The target is a DUF2577 family protein from Eubacteriales: MEDNPYSSFWQAIRQEIAEQRIPANVTGTVTSAAPLKIKMGNIELDQNDVKVNALLRGDDALRLGDTVLMTPRGDQQLFYVLCKVVGA

The starting nanobody, numbered sequentially along its chain: QVQLVESGGGLVQAGGSLKVSCAASGRNTGFKTMAWFRQAPGKEREFVSGIYRDGGAKYADSVKGRFTISRDNTKNTVSLQMDSLKPEDTAVYYCAASYGRLLDNWRVSDFSYWGQGTQVTVSS

All structures and binding effects here come from computation, not from experiment.

## Positions 100 and 101

What does G100->F/R101->K do in the nanobody's CDR3 loop? It is predicted to strengthen binding greatly, and this mutant becomes the template. Where glycine only grazes the target's I43, phenylalanine lies against target residues I43, L45, D49, Q77 and F79, in a shifted pose. K101 keeps arginine's backbone hydrogen bond to the target's E44 and adds a salt bridge with it. Covering a largely greasy patch and pairing charges could both contribute.

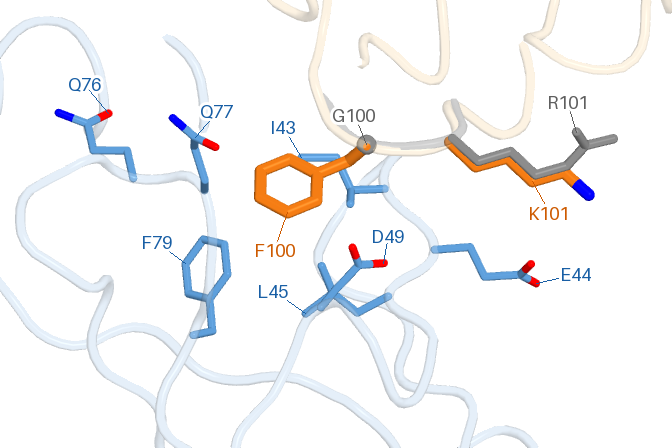
G100->F/R101->K near target I43, E44, L45 and F79, with old side chains in gray overlaid on the new pose, new ones in orange and target residues in blue. Each close-up shows one of several predicted models, with close polar atoms joined by dashes; the text goes by what most predictions agree on, which may be fewer bonds.

## Methionine at 101

How does K101->M/D104->E compare with this template? It is expected to hurt. Both positions keep their backbone hydrogen bonds, to the target's E44 and N42 respectively, but uncharged methionine cannot form the salt bridge. That loss is the likeliest cause.

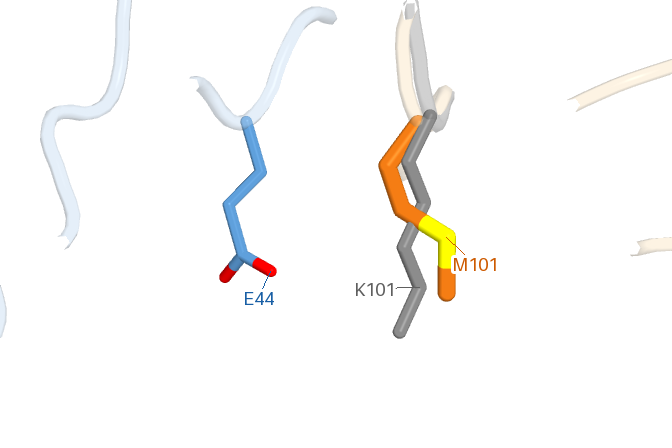
K101->M beside target E44.

## Histidine and serine

What happens with F100->H/L103->S? Binding is predicted to weaken sharply, and no reliable pose emerges. The template's L103 rests on target K39, N42, I43 and E44, a surface that small, polar serine would struggle to cover. This pair alone cannot tell us which mutation matters more.

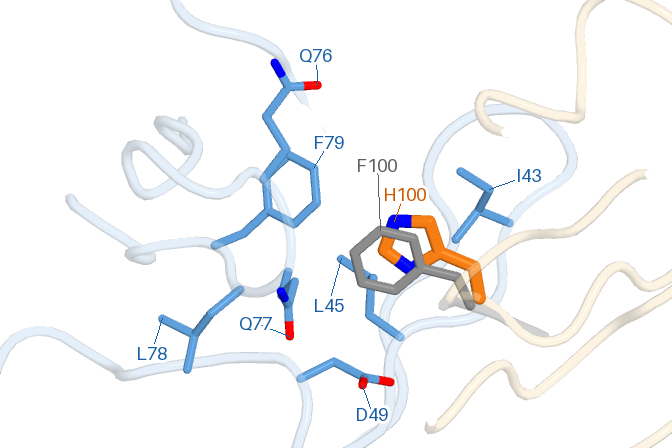
F100->H, placed on the template's pose, near target I43, L45 and F79.

## Positions 107 and 108

Does R107->D/V108->P make a difference? Predicted binding is essentially unchanged, so the template stays. The pose moves, but there is little contact to lose: R107 only brushes the target's N42, and V108 and both replacements make no lasting contact.

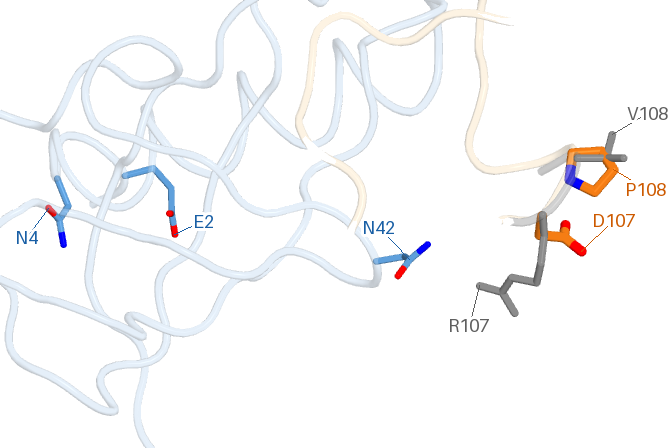
R107->D/V108->P with target E2, N4 and N42.

## Isoleucine and tyrosine

What about F100->I/D110->Y? It is predicted to destabilize the complex severely, leaving no trustworthy structure to inspect. Branched isoleucine may fit poorly where a flat ring sat. Tyrosine also replaces an aspartate that hydrogen-bonds to the target's N42 in the starting design, so either mutation could be responsible.

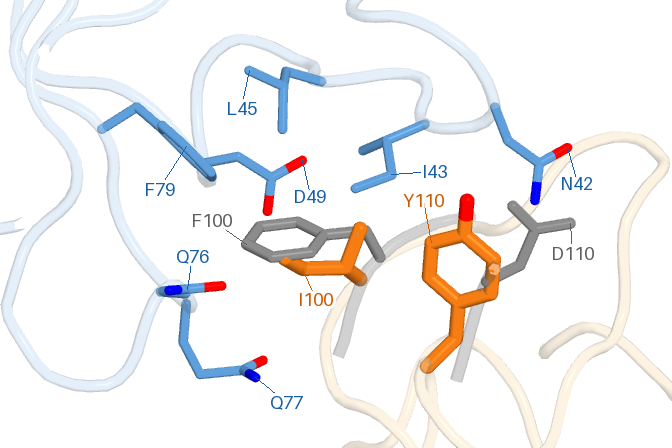
F100->I/D110->Y with target N42, I43, L45 and F79.

## Asparagine at 103

How does L103->N/V108->K fare? It is predicted to weaken binding. N103 retains the backbone hydrogen bond to the target's N42 but loses leucine's packing against K39, N42, I43 and E44. A new backbone bond from the nanobody's N105 to target N42 apparently does not compensate. Since position 108 stays off the target, the lost packing is the probable cause.

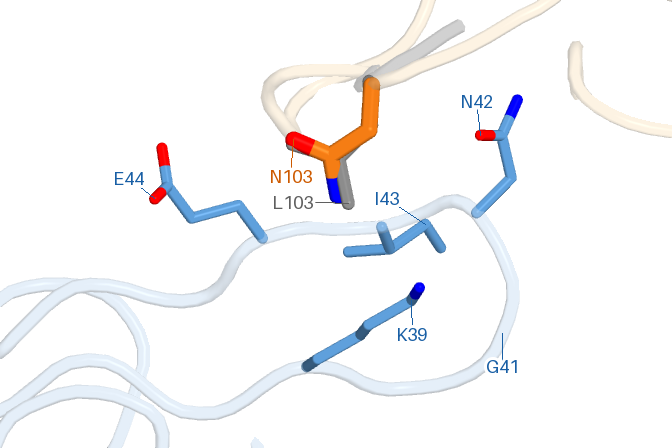
L103->N among target K39, N42, I43 and E44.

## Phenylalanine at 101

What follows from K101->F/D104->N? The pair is expected to hurt badly, and the nanobody cannot be placed with confidence. Phenylalanine has no charge to offer the target's E44, which may be part of the reason, although the change at 104 could also matter.

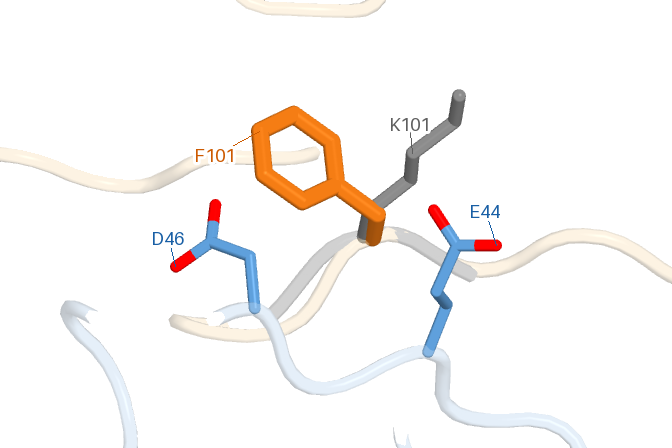
K101->F, placed on the template's pose, near target E44 and D46.

## Two acidic side chains

What is the effect of L102->D/S109->E? It is predicted to destabilize the complex. L102 lightly touches target N42 and I43, aspartate grazes only N42, and position 109 has no steady contact either way. As the pose shifts, the nanobody's D104 loses its backbone bond to target N42, while its N105 gains packing and a hydrogen bond there. Added negative charge may be unwelcome near the target's acidic E44, D46 and D49.

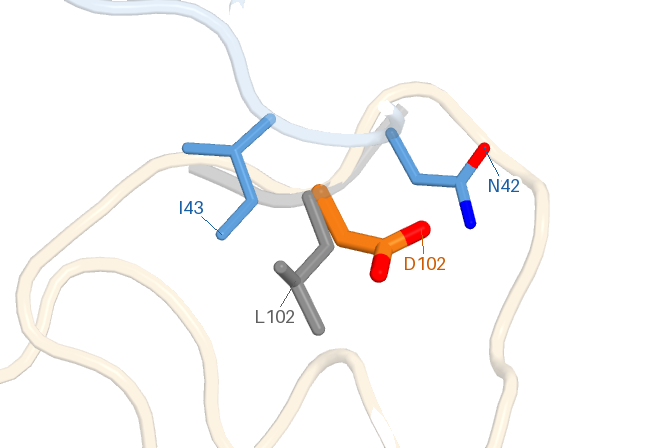
L102->D beside target N42 and I43.

## Tyrosine and valine

How do the conservative swaps F100->Y/L103->V turn out? They are predicted to weaken binding greatly. With no dependable pose, contacts cannot explain why. Tyrosine's hydroxyl may be hard to accommodate, or the shorter valine may fall short of the surface leucine covers.

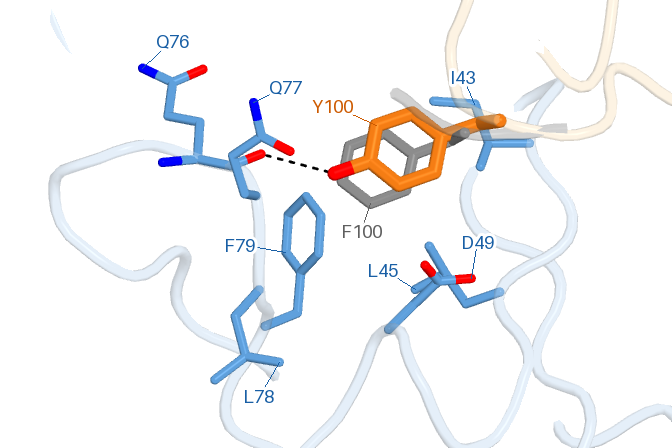
F100->Y near target I43, L45, D49 and F79.

## Tryptophan and glycine

What does F100->W/D104->G bring? It is expected to hurt. Tryptophan meets the same target residues as phenylalanine, so its extra bulk finds no new partner. Meanwhile, position 104 loses its backbone bond to the target's N42, perhaps because flexible glycine holds the loop in shape less well.

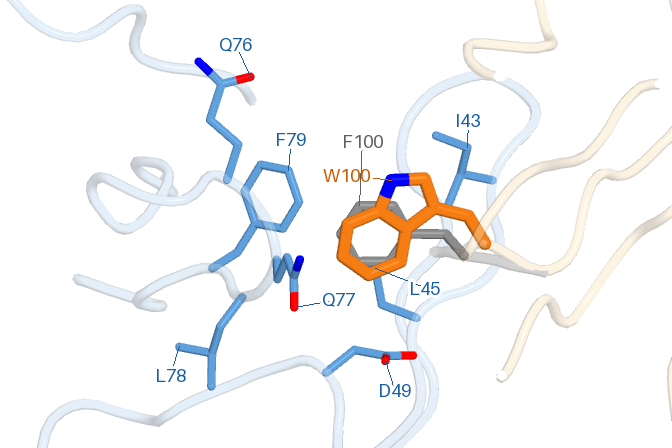
F100->W near target I43, L45, Q77 and F79.

## Arginine at 100

How does the complex respond to F100->R/S112->Y? It is predicted to be strongly destabilized, with no convincing pose. The nanobody's S112 has no steady target contact, so suspicion falls on position 100. Although the target's D49 is nearby, a charged arginine probably suits its hydrophobic I43, L45 and F79 poorly.

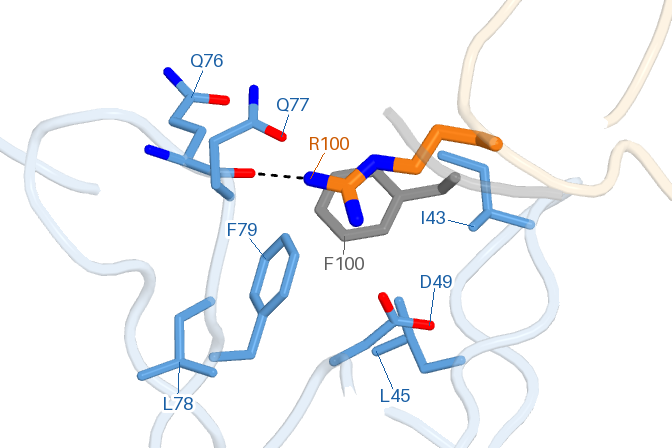
F100->R near target I43, L45, D49 and F79.

## Leucine and phenylalanine

Where does Y99->L/L103->F lead? Binding is predicted to weaken. L99 still leans on the target's Q77, F103 keeps all of leucine's partners, and the nanobody's L102 gains packing against target I43. The contacts do not account for this result.

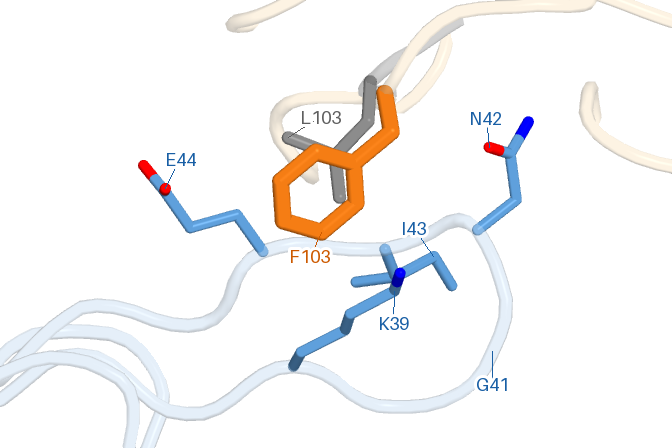
L103->F among target K39, N42, I43 and E44.

## Positions 98 and 104

What comes of S98->F/D104->E? It is predicted to stabilize the complex, and both mutations enter the template. Serine has no steady target contact, whereas F98 reaches the target's I43, which the nanobody's F100 and L103 also touch. E104 makes the same backbone bond to target N42 as aspartate. The extra hydrophobic contact looks like the source of the gain, though it is not tested alone.

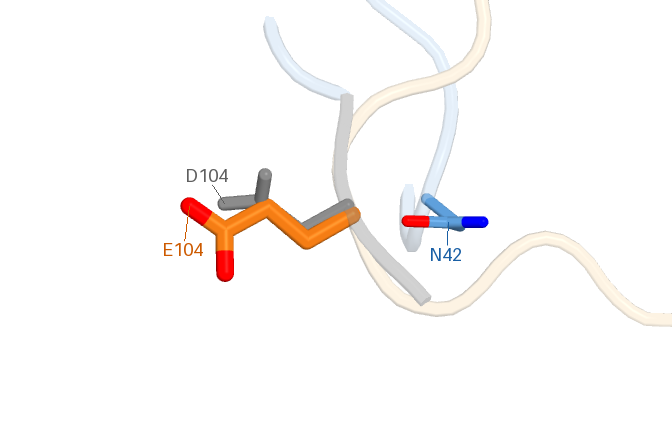
D104->E beside target N42.

## Aspartate and glycine

What does F100->D/L103->G do to the updated template? It is expected to hurt severely, and no pose can be trusted. Both of the most widely packed side chains disappear at once. Glycine leaves nothing to cover leucine's site, and aspartate would bring a negative charge to a greasy patch beside the target's D49.

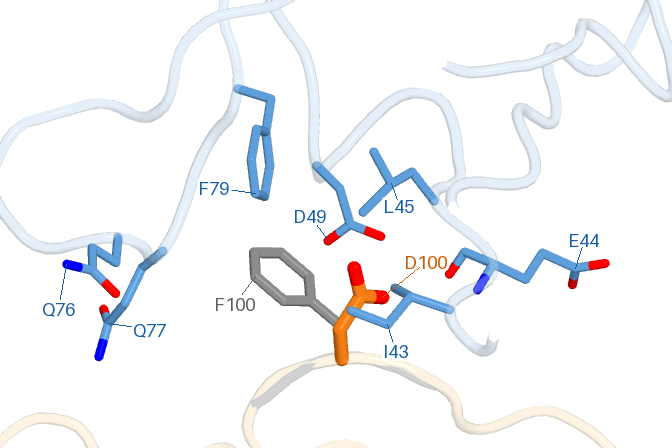
F100->D, placed on the template's pose, near target I43, L45, D49 and F79.

## Positions 28 and 100

How about N28->D/F100->H, which also involves CDR1? Predicted binding stays about level, and the template is retained. D28 gives up asparagine's hydrogen bond and packing with target Q77, now only skimming it. H100 still lies against target I43, L45, D49, Q77 and F79, and trades packing on Q76 for a hydrogen bond to its backbone.

Histidine's flat ring thus seems acceptable here. That points toward serine as the problem in F100->H/L103->S, although the template has changed since then.

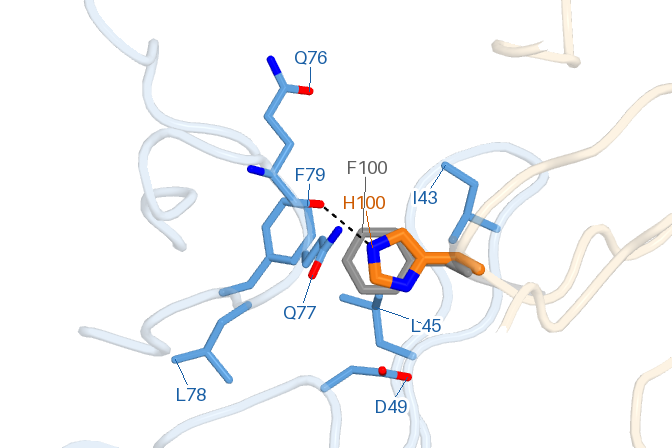
F100->H near target I43, L45, Q76 and F79.

## Threonine at 99

What happens with Y99->T/E104->D? It is predicted to strengthen binding and becomes the template, restoring the original aspartate. T99 packs against target Q77 as tyrosine did, and position 104 keeps its backbone bond to target N42. The nanobody's F100 exchanges contact with target Q76 for L78, while its N28 loses the hydrogen bond to Q77. A smaller neighbor may let F100 settle onto more hydrophobic surface, but the two mutations' effects cannot be separated.

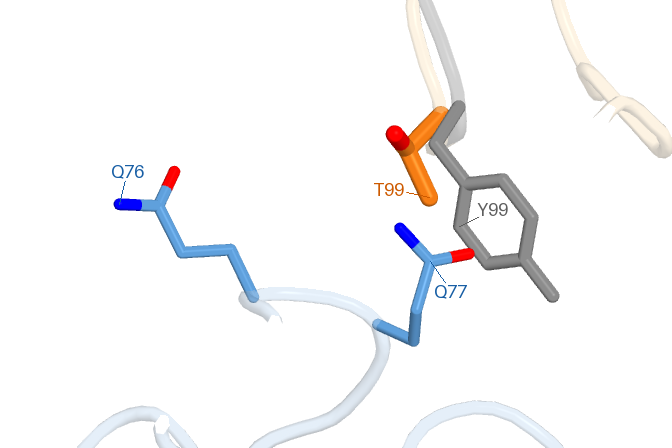
Y99->T beside target Q76 and Q77.

## Tryptophan at 103

How does L103->W/N105->L perform? It is predicted to destabilize the complex greatly. The pose changes and neither new residue holds on to the target. Gone are L103's packing and backbone bond, along with N105's faint touch on target N42. Tryptophan may simply be too large for leucine's place.

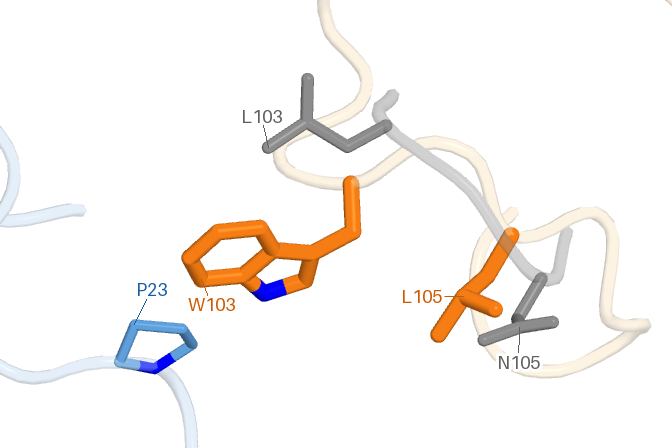
L103->W/N105->L with target P23, the template overlaid on the new pose.

## Positions 32 and 103

What is the result of K32->T/L103->S? Binding is predicted to be far weaker, with no reliable placement of the nanobody. In the template, K32 of CDR1 forms salt bridges with target D46 and D49, which threonine cannot make. Serine again removes leucine's hydrophobic bulk, so the cost of losing K32 alone is unknown.

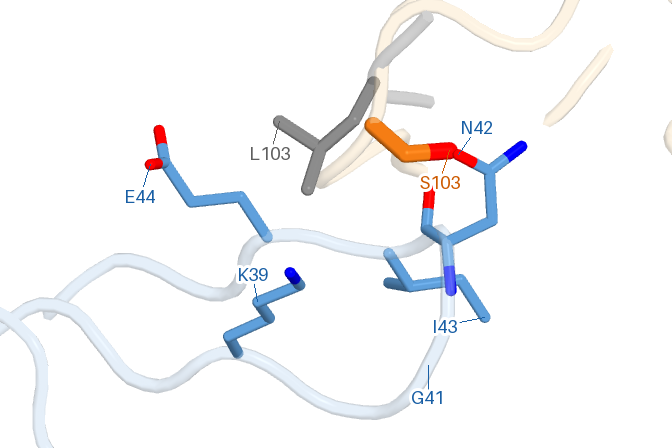
L103->S, placed on the template's pose, among target K39, N42, I43 and E44.

## Asparagine and glycine

What does T99->N/L103->G change? It is expected to hurt a great deal. In a shifted pose, N99 only grazes target Q76 and Q77, and the nanobody's K101 loses its salt bridge to target E44. G103 still bonds to target N42 through its backbone but has none of leucine's packing, suggesting that backbone bonds alone are not enough.

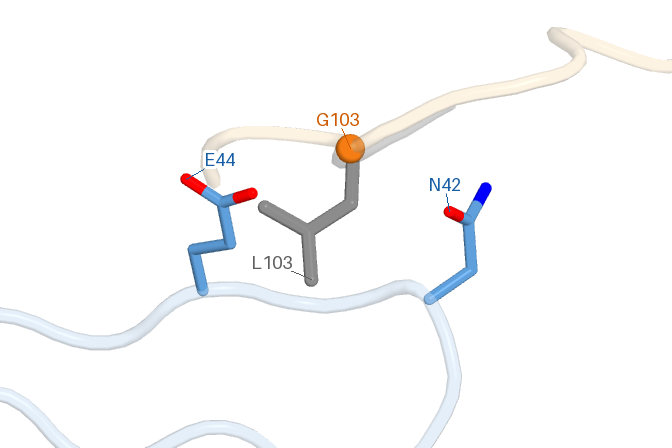
L103->G near target N42 and E44, the template overlaid on the new pose.

## What this target wants

The best design carries S98->F/Y99->T/G100->F/R101->K and is predicted to bind far more strongly than the starting nanobody, with a confidently modelled interface.

Its sequence is: QVQLVESGGGLVQAGGSLKVSCAASGRNTGFKTMAWFRQAPGKEREFVSGIYRDGGAKYADSVKGRFTISRDNTKNTVSLQMDSLKPEDTAVYYCAAFTFKLLDNWRVSDFSYWGQGTQVTVSS

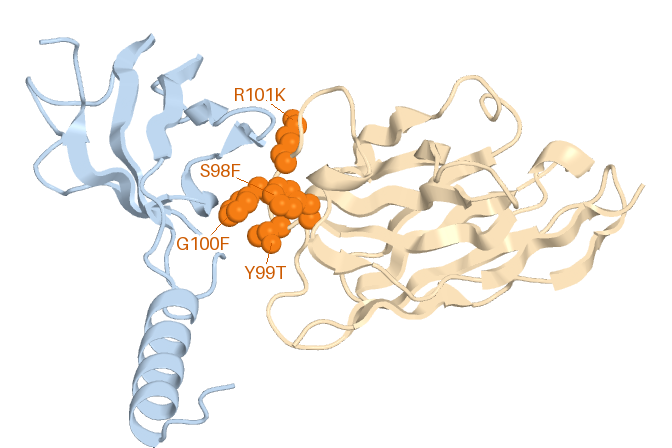
The final complex, with the target in pale blue, the nanobody in pale orange and side chains that differ from the start as orange spheres.

The predictions favor a CDR3 that hydrogen-bonds through its backbone at 101, 103 and 104 to the target's E44 and N42, while surrounding the target's I43 with hydrophobic side chains. Position 100 is best served by a flat ring of moderate size: phenylalanine, with histidine tolerated in one setting. Position 103 favors leucine, as every mutant replacing it fares worse, though always alongside a second mutation.

Around that core, the favored design has lysines at 101 and 32, facing the target's E44 and its D46 and D49 respectively. Phenylalanine at 98 adds cover on target I43, threonine at 99 sits against target Q77, and either aspartate or glutamate at 104 preserves the backbone bond.

The predictions argue against charged residues at 100, and mutants with isoleucine, tyrosine or tryptophan there also fall behind. They likewise discourage removing either lysine, putting glycine at 104, or making 103 smaller, more polar or bulkier.